# Shaping a nanobody against a BlaI/MecI/CopY family regulator

The surface covered by this nanobody spanned helices, strands and loops of a BlaI/MecI/CopY family transcriptional regulator from Gammaproteobacteria. Lysines and glutamates were plentiful there, interspersed with neutral polar residues and some hydrophobic ones.

Target sequence: MQLTNPELEILKLLWKEQPLTAKEIHTQLSGTVNWSYSSTRKTLERMGEKKLVSISLQENKNIYATKVSKVATLAKFAQDFAKRVLEIDGPIPAAMFTGSQILEKEEVEELEQLLNNAKRKKQSQ

Starting nanobody: QVQLQESGGGLVQAGGSLRLSCAVSGITVRSSTVYWYRQAPGKQRELVAIITMNGKAVYADSAKGRFTISRDNTKNTVYLQMDNLKPEDTAVYYCNAAWFEGDYWGQGTQVTVSS

This is the structural model for those sequences.
Amino acid sequence: MQLTNPELEILKLLWKEQPLTAKEIHTQLSGTVNWSYSSTRKTLERMGEKKLVSISLQENKNIYATKVSKVATLAKFAQDFAKRVLEIDGPIPAAMFTGSQILEKEEVEELEQLLNNAKRKKQSQ
Amino acid sequence: QVQLQESGGGLVQAGGSLRLSCAVSGITVRSSTVYWYRQAPGKQRELVAIITMNGKAVYADSAKGRFTISRDNTKNTVYLQMDNLKPEDTAVYYCNAAWFEGDYWGQGTQVTVSS
Repeated sequence: MQLTNPELEILKLLWKEQPLTAKEIHTQLSGTVNWSYSSTRKTLERMGEKKLVSISLQENKNIYATKVSKVATLAKFAQDFAKRVLEIDGPIPAAMFTGSQILEKEEVEELEQLLNNAKRKKQSQ
Repeated sequence: QVQLQESGGGLVQAGGSLRLSCAVSGITVRSSTVYWYRQAPGKQRELVAIITMNGKAVYADSAKGRFTISRDNTKNTVYLQMDNLKPEDTAVYYCNAAWFEGDYWGQGTQVTVSS
């Protein structure tokens, strides 16, 4: 599964505070991306099709929540970057993520385990 | 491997209660949004409740005030407490957790509410 930069920004917002309406998402994105409300709605619709978010009806408004794990998604993103851009085949140490503004200590530990498990799973298949 | 296993279903009289469990392996429920869905015969699967990674619960209108979703991170398990059950709650209940490379579902647990 490939994740675009705008999709990642929306996921990062939702992992911090979810569920949200499309208007709430758009309002909070305006400091990060410069695009129209129509673009936000279209991106959310495509994210629903890609199963990155769930769309539910509450009080006659669509609400959005993530359908992907924060730690698993960040692990995959980091793994793809390390392999494709940095050409690293070895393990990715959790120390790379120290100082993160979006990961808690426990999440860094879980991330490291996933990166190690992903390598083992890939090798066994 | 991600696996979800529902349990706690059964036959209950209207007005009664059941507690469903969704035991998860292969992923951490703390890092995921977990859903409960249900599907009655001849109907489309419908959302019942969501618990987000922040621990926030969201309910379908049919479930509000009667159902409570919760999780136990140490047991990696999500629960659906169903109170004041009605015959229209009769369905197979599924838990669902999304992981980056997949949409994972349990096999479901039957809930039957007699009038």

All structures and changes in binding described here were computed, not measured. Residues are numbered sequentially along each chain, rather than by an antibody convention. Each round made a substitution in the best design so far, within the nanobody's binding loops, CDR1, CDR2 and CDR3.

## Round 1: F100D

The starting design had no reliable placement on the target, so the contacts of F100 in CDR3 were unknown. Replacing its aromatic ring with a small, acidic aspartate scored below the start. The variant could not be placed confidently either, leaving the drop unexplained.

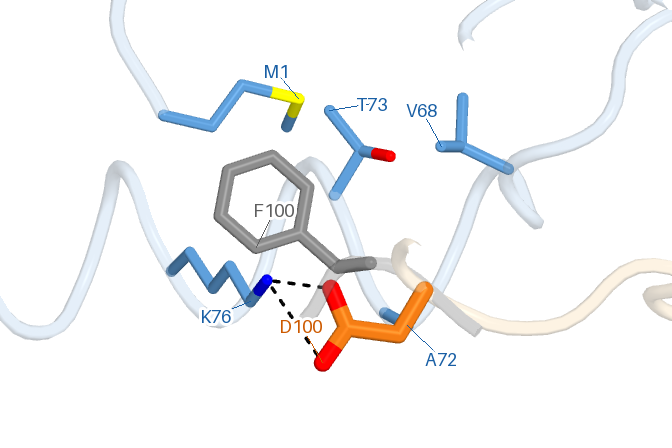
F100D near target M1, V68, A72, T73 and K76, with the old side chain in gray, the new one in orange and target residues in blue. Here and below, any dashes link polar atoms that lie close in one sampled model; the text counts only contacts that most of the models share.

## Round 2: Y59H

In CDR2, Y59, whose partners were also unknown, became the smaller histidine. The result scored about level with the start and was not kept. Its position on the target remained uncertain.

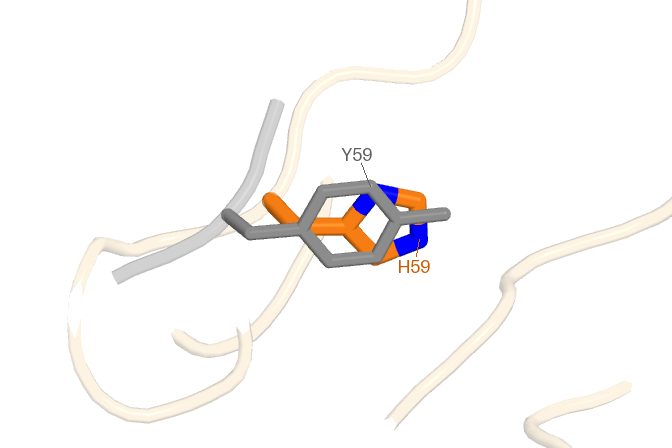
Y59H, with no target residue close enough to be drawn.

## Round 3: R30E

R30E reversed the charge of a CDR1 residue with no established contacts. It scored below the start. No dependable pose emerged, though an added negative charge may have been unwelcome near the target's glutamates.

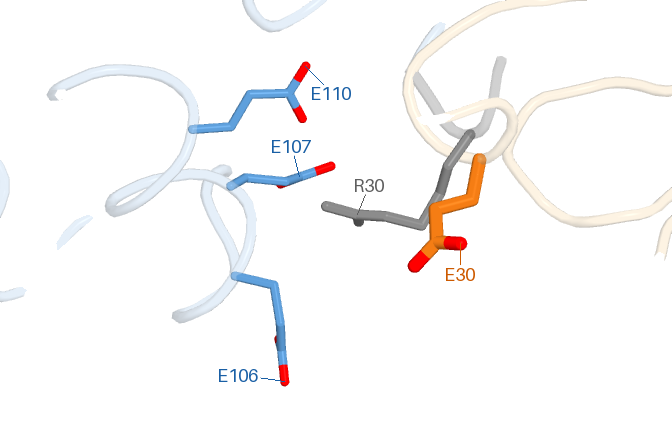
R30E with target E106, E107 and E110.

## Round 4: A98I

A98 in CDR3, its surroundings unresolved, was enlarged to a branched isoleucine. The starting design scored above this variant. Crowding was a possible cause, but the model was too uncertain to show it.

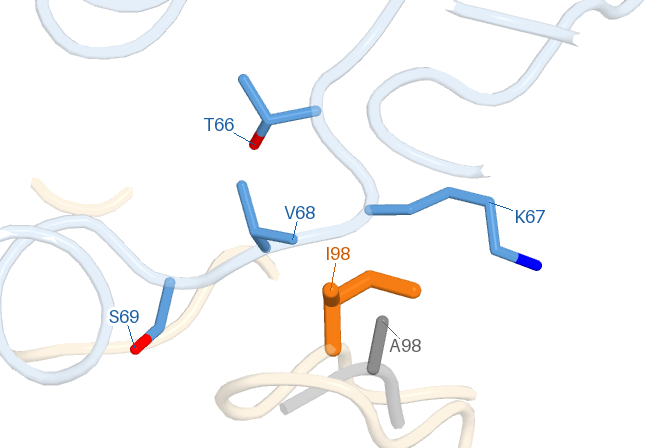
A98I beside target T66, K67, V68 and S69.

## Round 5: F100Q

F100, still without known partners, was exchanged for a neutral, polar glutamine. The two designs scored about the same, and phenylalanine stayed. Neither had a trustworthy pose, but the tie suggested that the ring contributed little at this stage.

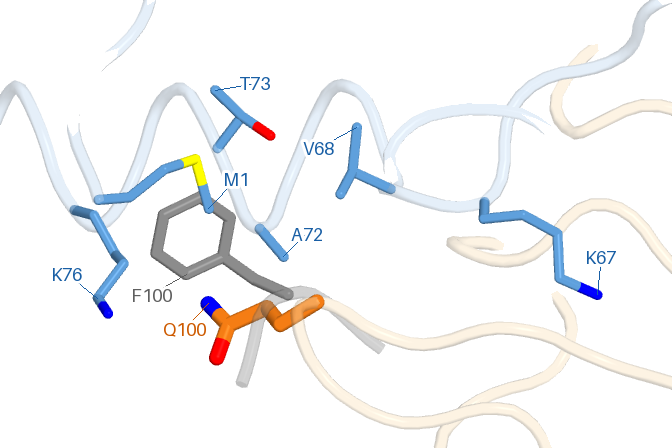
F100Q among target M1, K67, V68, A72, T73 and K76.

## Round 6: N54W

A bulky tryptophan replaced N54, a CDR2 residue whose contacts were undetermined. This scored below the start. With the placement still doubtful, the cost of added bulk could not be separated from that of losing the amide.

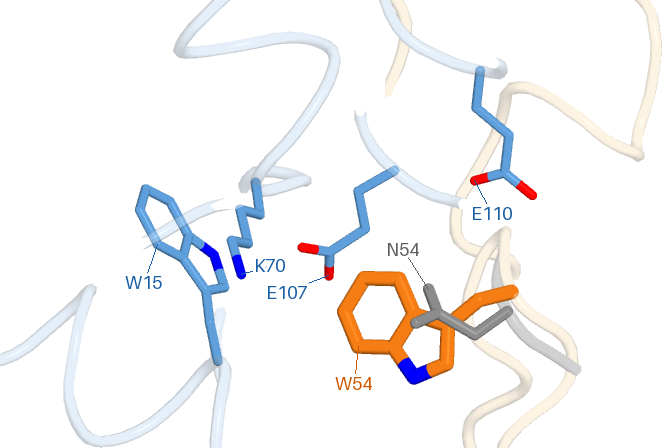
N54W with target W15, K70, E107 and E110, the old binder laid onto the new pose.

## Round 7: T52I

T52 in CDR2, likewise without assigned contacts, became isoleucine, which is also branched but larger and lacks a hydroxyl. The substitution scored below the starting design. There were no reliable contacts to explain why.

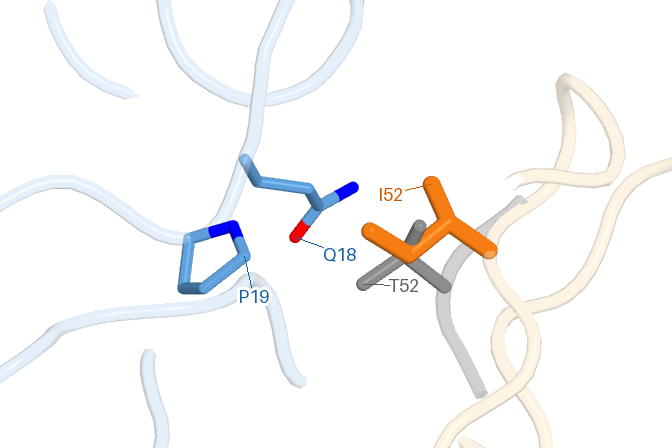
T52I next to target Q18 and P19.

## Round 8: T33I

The same exchange was made at T33 in CDR1, another residue with unknown partners. T33I scored below the start. It produced no convincing pose, so extra hydrophobic surface here apparently did not help to seat the nanobody.

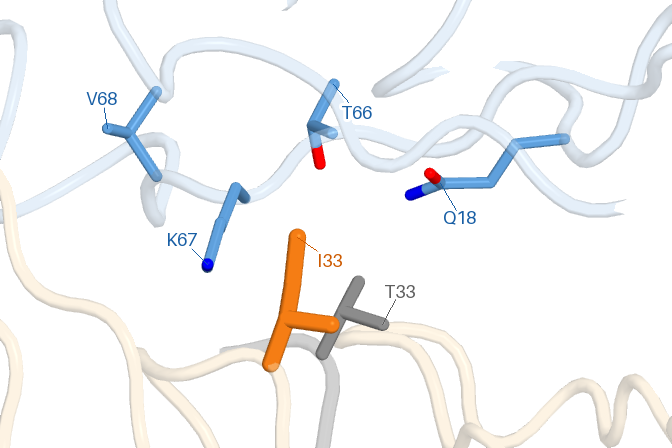
T33I with target Q18, T66, K67 and V68.

## Round 9: T33N

T33, its contacts still undefined, was next changed to asparagine. This variant scored far above the start and became the best design so far.

The nanobody now had a credible pose, in which N33 hydrogen-bonded to target Q18 and T66, as well as to the backbone of T66. An amide can donate and accept hydrogen bonds through separate atoms, and it reaches farther than threonine's hydroxyl. It probably bridged these partners in a way that threonine could not, while isoleucine had no polar group to offer.

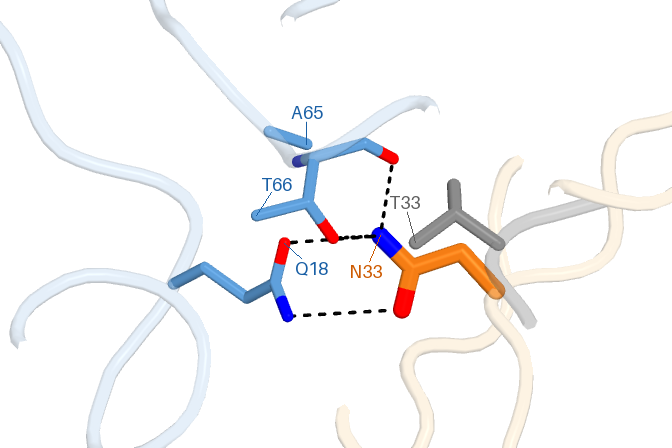
T33N with target Q18, A65 and T66.

## Round 10: S32L

With N33 in place, the neighboring S32, which only grazed target S69, became leucine. The change scored below the best design so far.

L32 found no stable partner. In CDR3, W99 lost its backbone hydrogen bond with target K67, and F100 came away from target M1 and T73. The larger residue may have shifted how the loops sat.

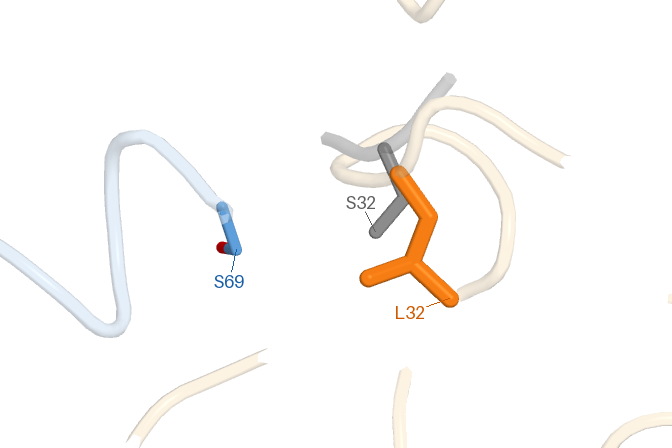
S32L beside target S69.

## Round 11: T52G

The nanobody's T52 rested against target Q18, and glycine removed that side chain altogether. T52G scored far below the best design so far.

The complex could no longer be modelled with confidence. Threonine may have supported Q18, also a partner of the nanobody's N33, and glycine's flexibility may have loosened CDR2.

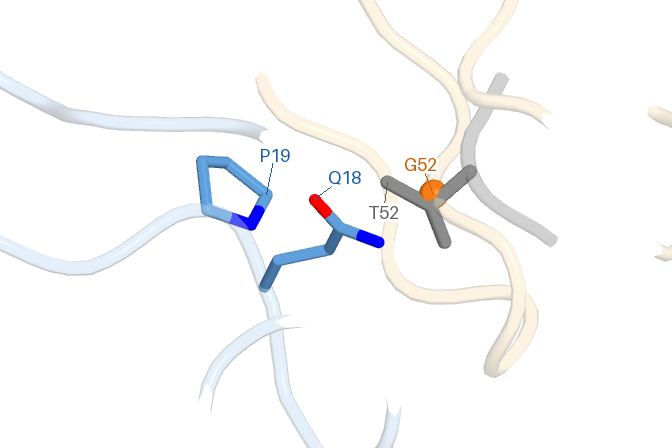
T52G near target Q18 and P19.

## Round 12: D103E

D103 in CDR3 formed a salt bridge with target K67. Lengthening it to glutamate scored roughly even with the best design so far, so aspartate was retained.

E103 paired with target K51 as well as K67, but the nanobody's W99 lost its backbone hydrogen bond with K67. The gain and loss plausibly cancelled.

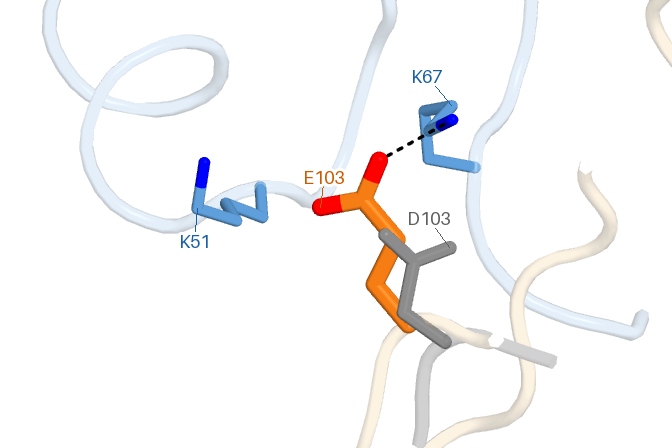
D103E with target K51 and K67.

## Round 13: F100D

In the design carrying N33, F100 lay against target M1, A72, T73 and K76. Substituting aspartate scored above that design and was carried forward.

D100 only brushed target K67, V68 and K76, and the nanobody's D103 lost its salt bridge with K67. However, W99 gained a backbone-to-backbone hydrogen bond with target S69. A small acid near lysines may have let CDR3 settle into that pairing. The same substitution had scored below the start in round 1, so its benefit appeared to depend on N33.

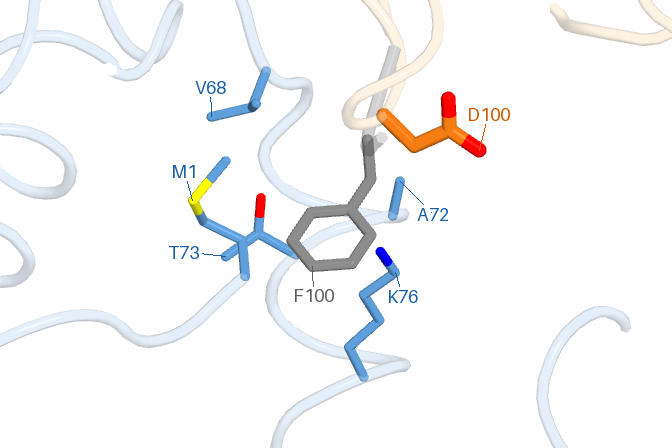
F100D among target M1, V68, A72, T73 and K76.

## Round 14: T52G

T52 still leaned on target Q18 when it was changed to glycine in the design with N33 and D100. The variant scored far below its parent.

As in round 11, the pose became unreliable. The change in CDR3 evidently could not make up for the support that threonine seemed to provide.

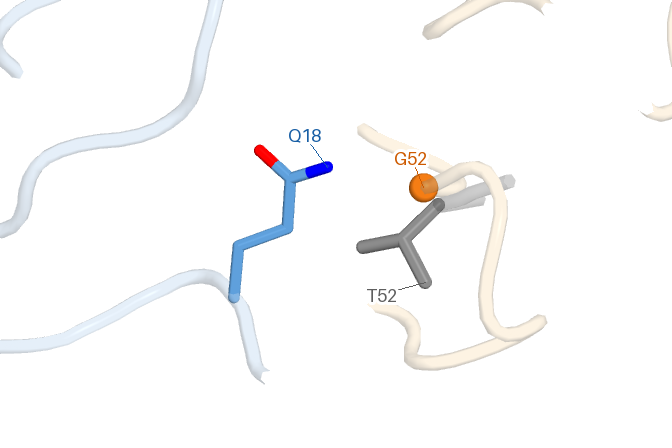
T52G next to target Q18.

## Round 15: A98N

The methyl group of the nanobody's A98 was tucked against target K67. Asparagine in its place scored below the best design so far.

N98 still touched K67, and N54 in CDR2 gained a hydrogen bond to the backbone of target W15. But W99 lost its bond with target S69, suggesting that the larger neighbor had nudged the CDR3 backbone out of line.

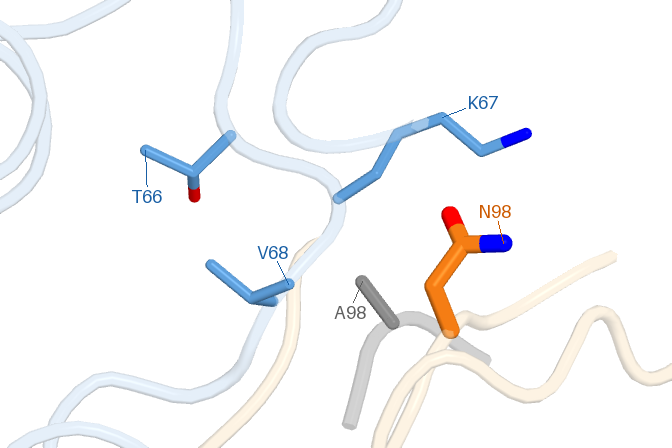
A98N with target T66, K67 and V68.

## Round 16: D100S

D100, in light contact with target K67, V68 and K76, became an uncharged serine. The aspartate version scored above this one and stayed.

S100 sat against K76, but the nanobody lost both the W99 backbone bond with target S69 and the packing of E101 against target M1. Small size alone therefore seemed insufficient, and aspartate's charge or shape probably helped to position the loop.

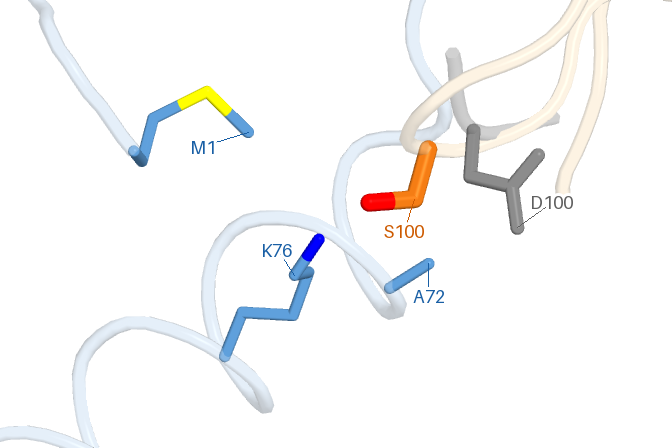
D100S near target M1, A72 and K76.

## Round 17: M53E

M53 in CDR2 nestled against target W15 and K70 and was replaced with glutamate. Scoring above the best design so far, M53E joined T33N and F100D.

E53 hydrogen-bonded to the backbone of K70. The nanobody's S31 gained a backbone hydrogen bond to target S69 and packing against target V71, while N54 bonded to the backbone of target W15. Together these contacts apparently outweighed the lost methionine packing and any repulsion from the nearby target E107.

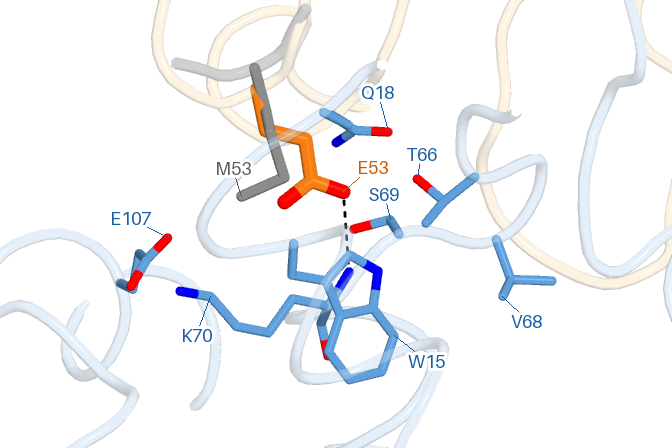
M53E with target W15, Q18, T66, V68, S69, K70 and E107.

## Round 18: E101Q

E101 in CDR3 touched target M1 and formed a salt bridge with target K76. Its neutral counterpart, glutamine, scored about the same and was not adopted.

Q101 kept the M1 contact, reached target L52 and hydrogen-bonded to the backbone of target K50. These additions may have compensated for the missing salt bridge.

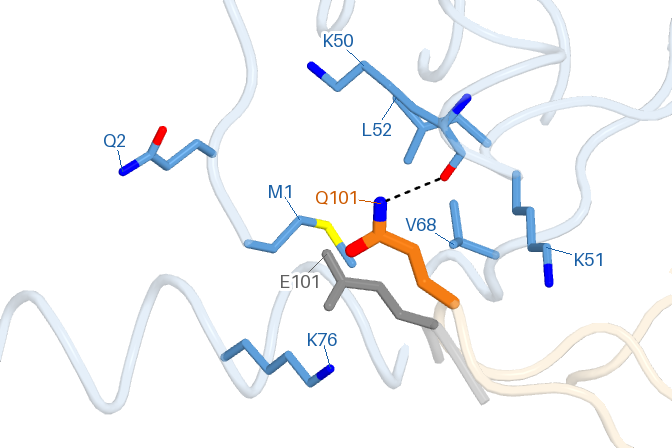
E101Q with target residues including M1, K50, L52 and K76.

## Round 19: A98Y

The nanobody's A98, still against target K67, was replaced with an aromatic tyrosine. This scored far below the best design so far.

Y98 maintained contact with K67, but all three loops gave something up. S31 left target V71, N54 lost its bond to target W15, and W99 lost its bond with target S69. Given the isoleucine and asparagine results, the likeliest explanation was too little room at position 98.

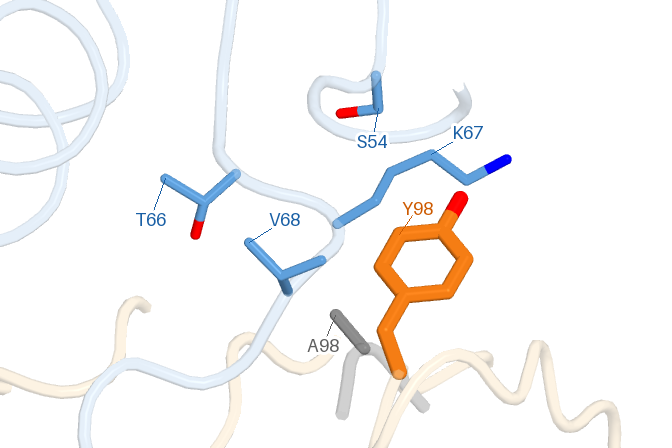
A98Y beside target S54, T66, K67 and V68.

## The final design

The best design overall carried T33N, M53E and F100D. It scored far above the start, and its interface was predicted with moderate confidence.

Final nanobody: QVQLQESGGGLVQAGGSLRLSCAVSGITVRSSNVYWYRQAPGKQRELVAIITENGKAVYADSAKGRFTISRDNTKNTVYLQMDNLKPEDTAVYYCNAAWDEGDYWGQGTQVTVSS

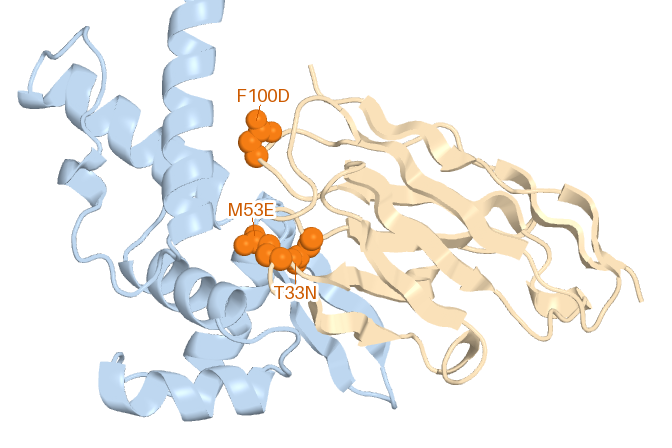
The whole final complex, with the target in pale blue, the binder in pale orange and side chains that differ from the start as orange spheres.

## What this target wants from a binder

The predictions favored a largely polar interface with hydrogen bonds to the target's backbone. The clearest preference was for asparagine at nanobody position 33, bridging target Q18 and T66, with threonine at 52 resting on Q18. Glutamate at 53 was preferred to methionine and reached the backbone of target K70. In CDR3, a small alanine at 98 and aspartate at 100 went with backbone pairing between W99 and target S69, although aspartate helped only once N33 was present.

Around this core, the final model paired the nanobody's R30 with target E110, K64 with target E59, and E101 with target K76. Nanobody Y35 and N96 contacted target K67, while K56 and V58 lay against target P19. Most of these positions were never varied, and the charge at 101 appeared dispensable.

The predictions disfavored larger side chains at 98, leucine at 32, isoleucine at 33, serine in place of D100, and glycine or isoleucine at 52. Glutamate at 30 and tryptophan at 54 also fared poorly, though only in designs without a reliable pose. More packing by an individual side chain did not ensure better predicted binding, which seemed to depend on how well the surrounding loops could make their own hydrogen bonds.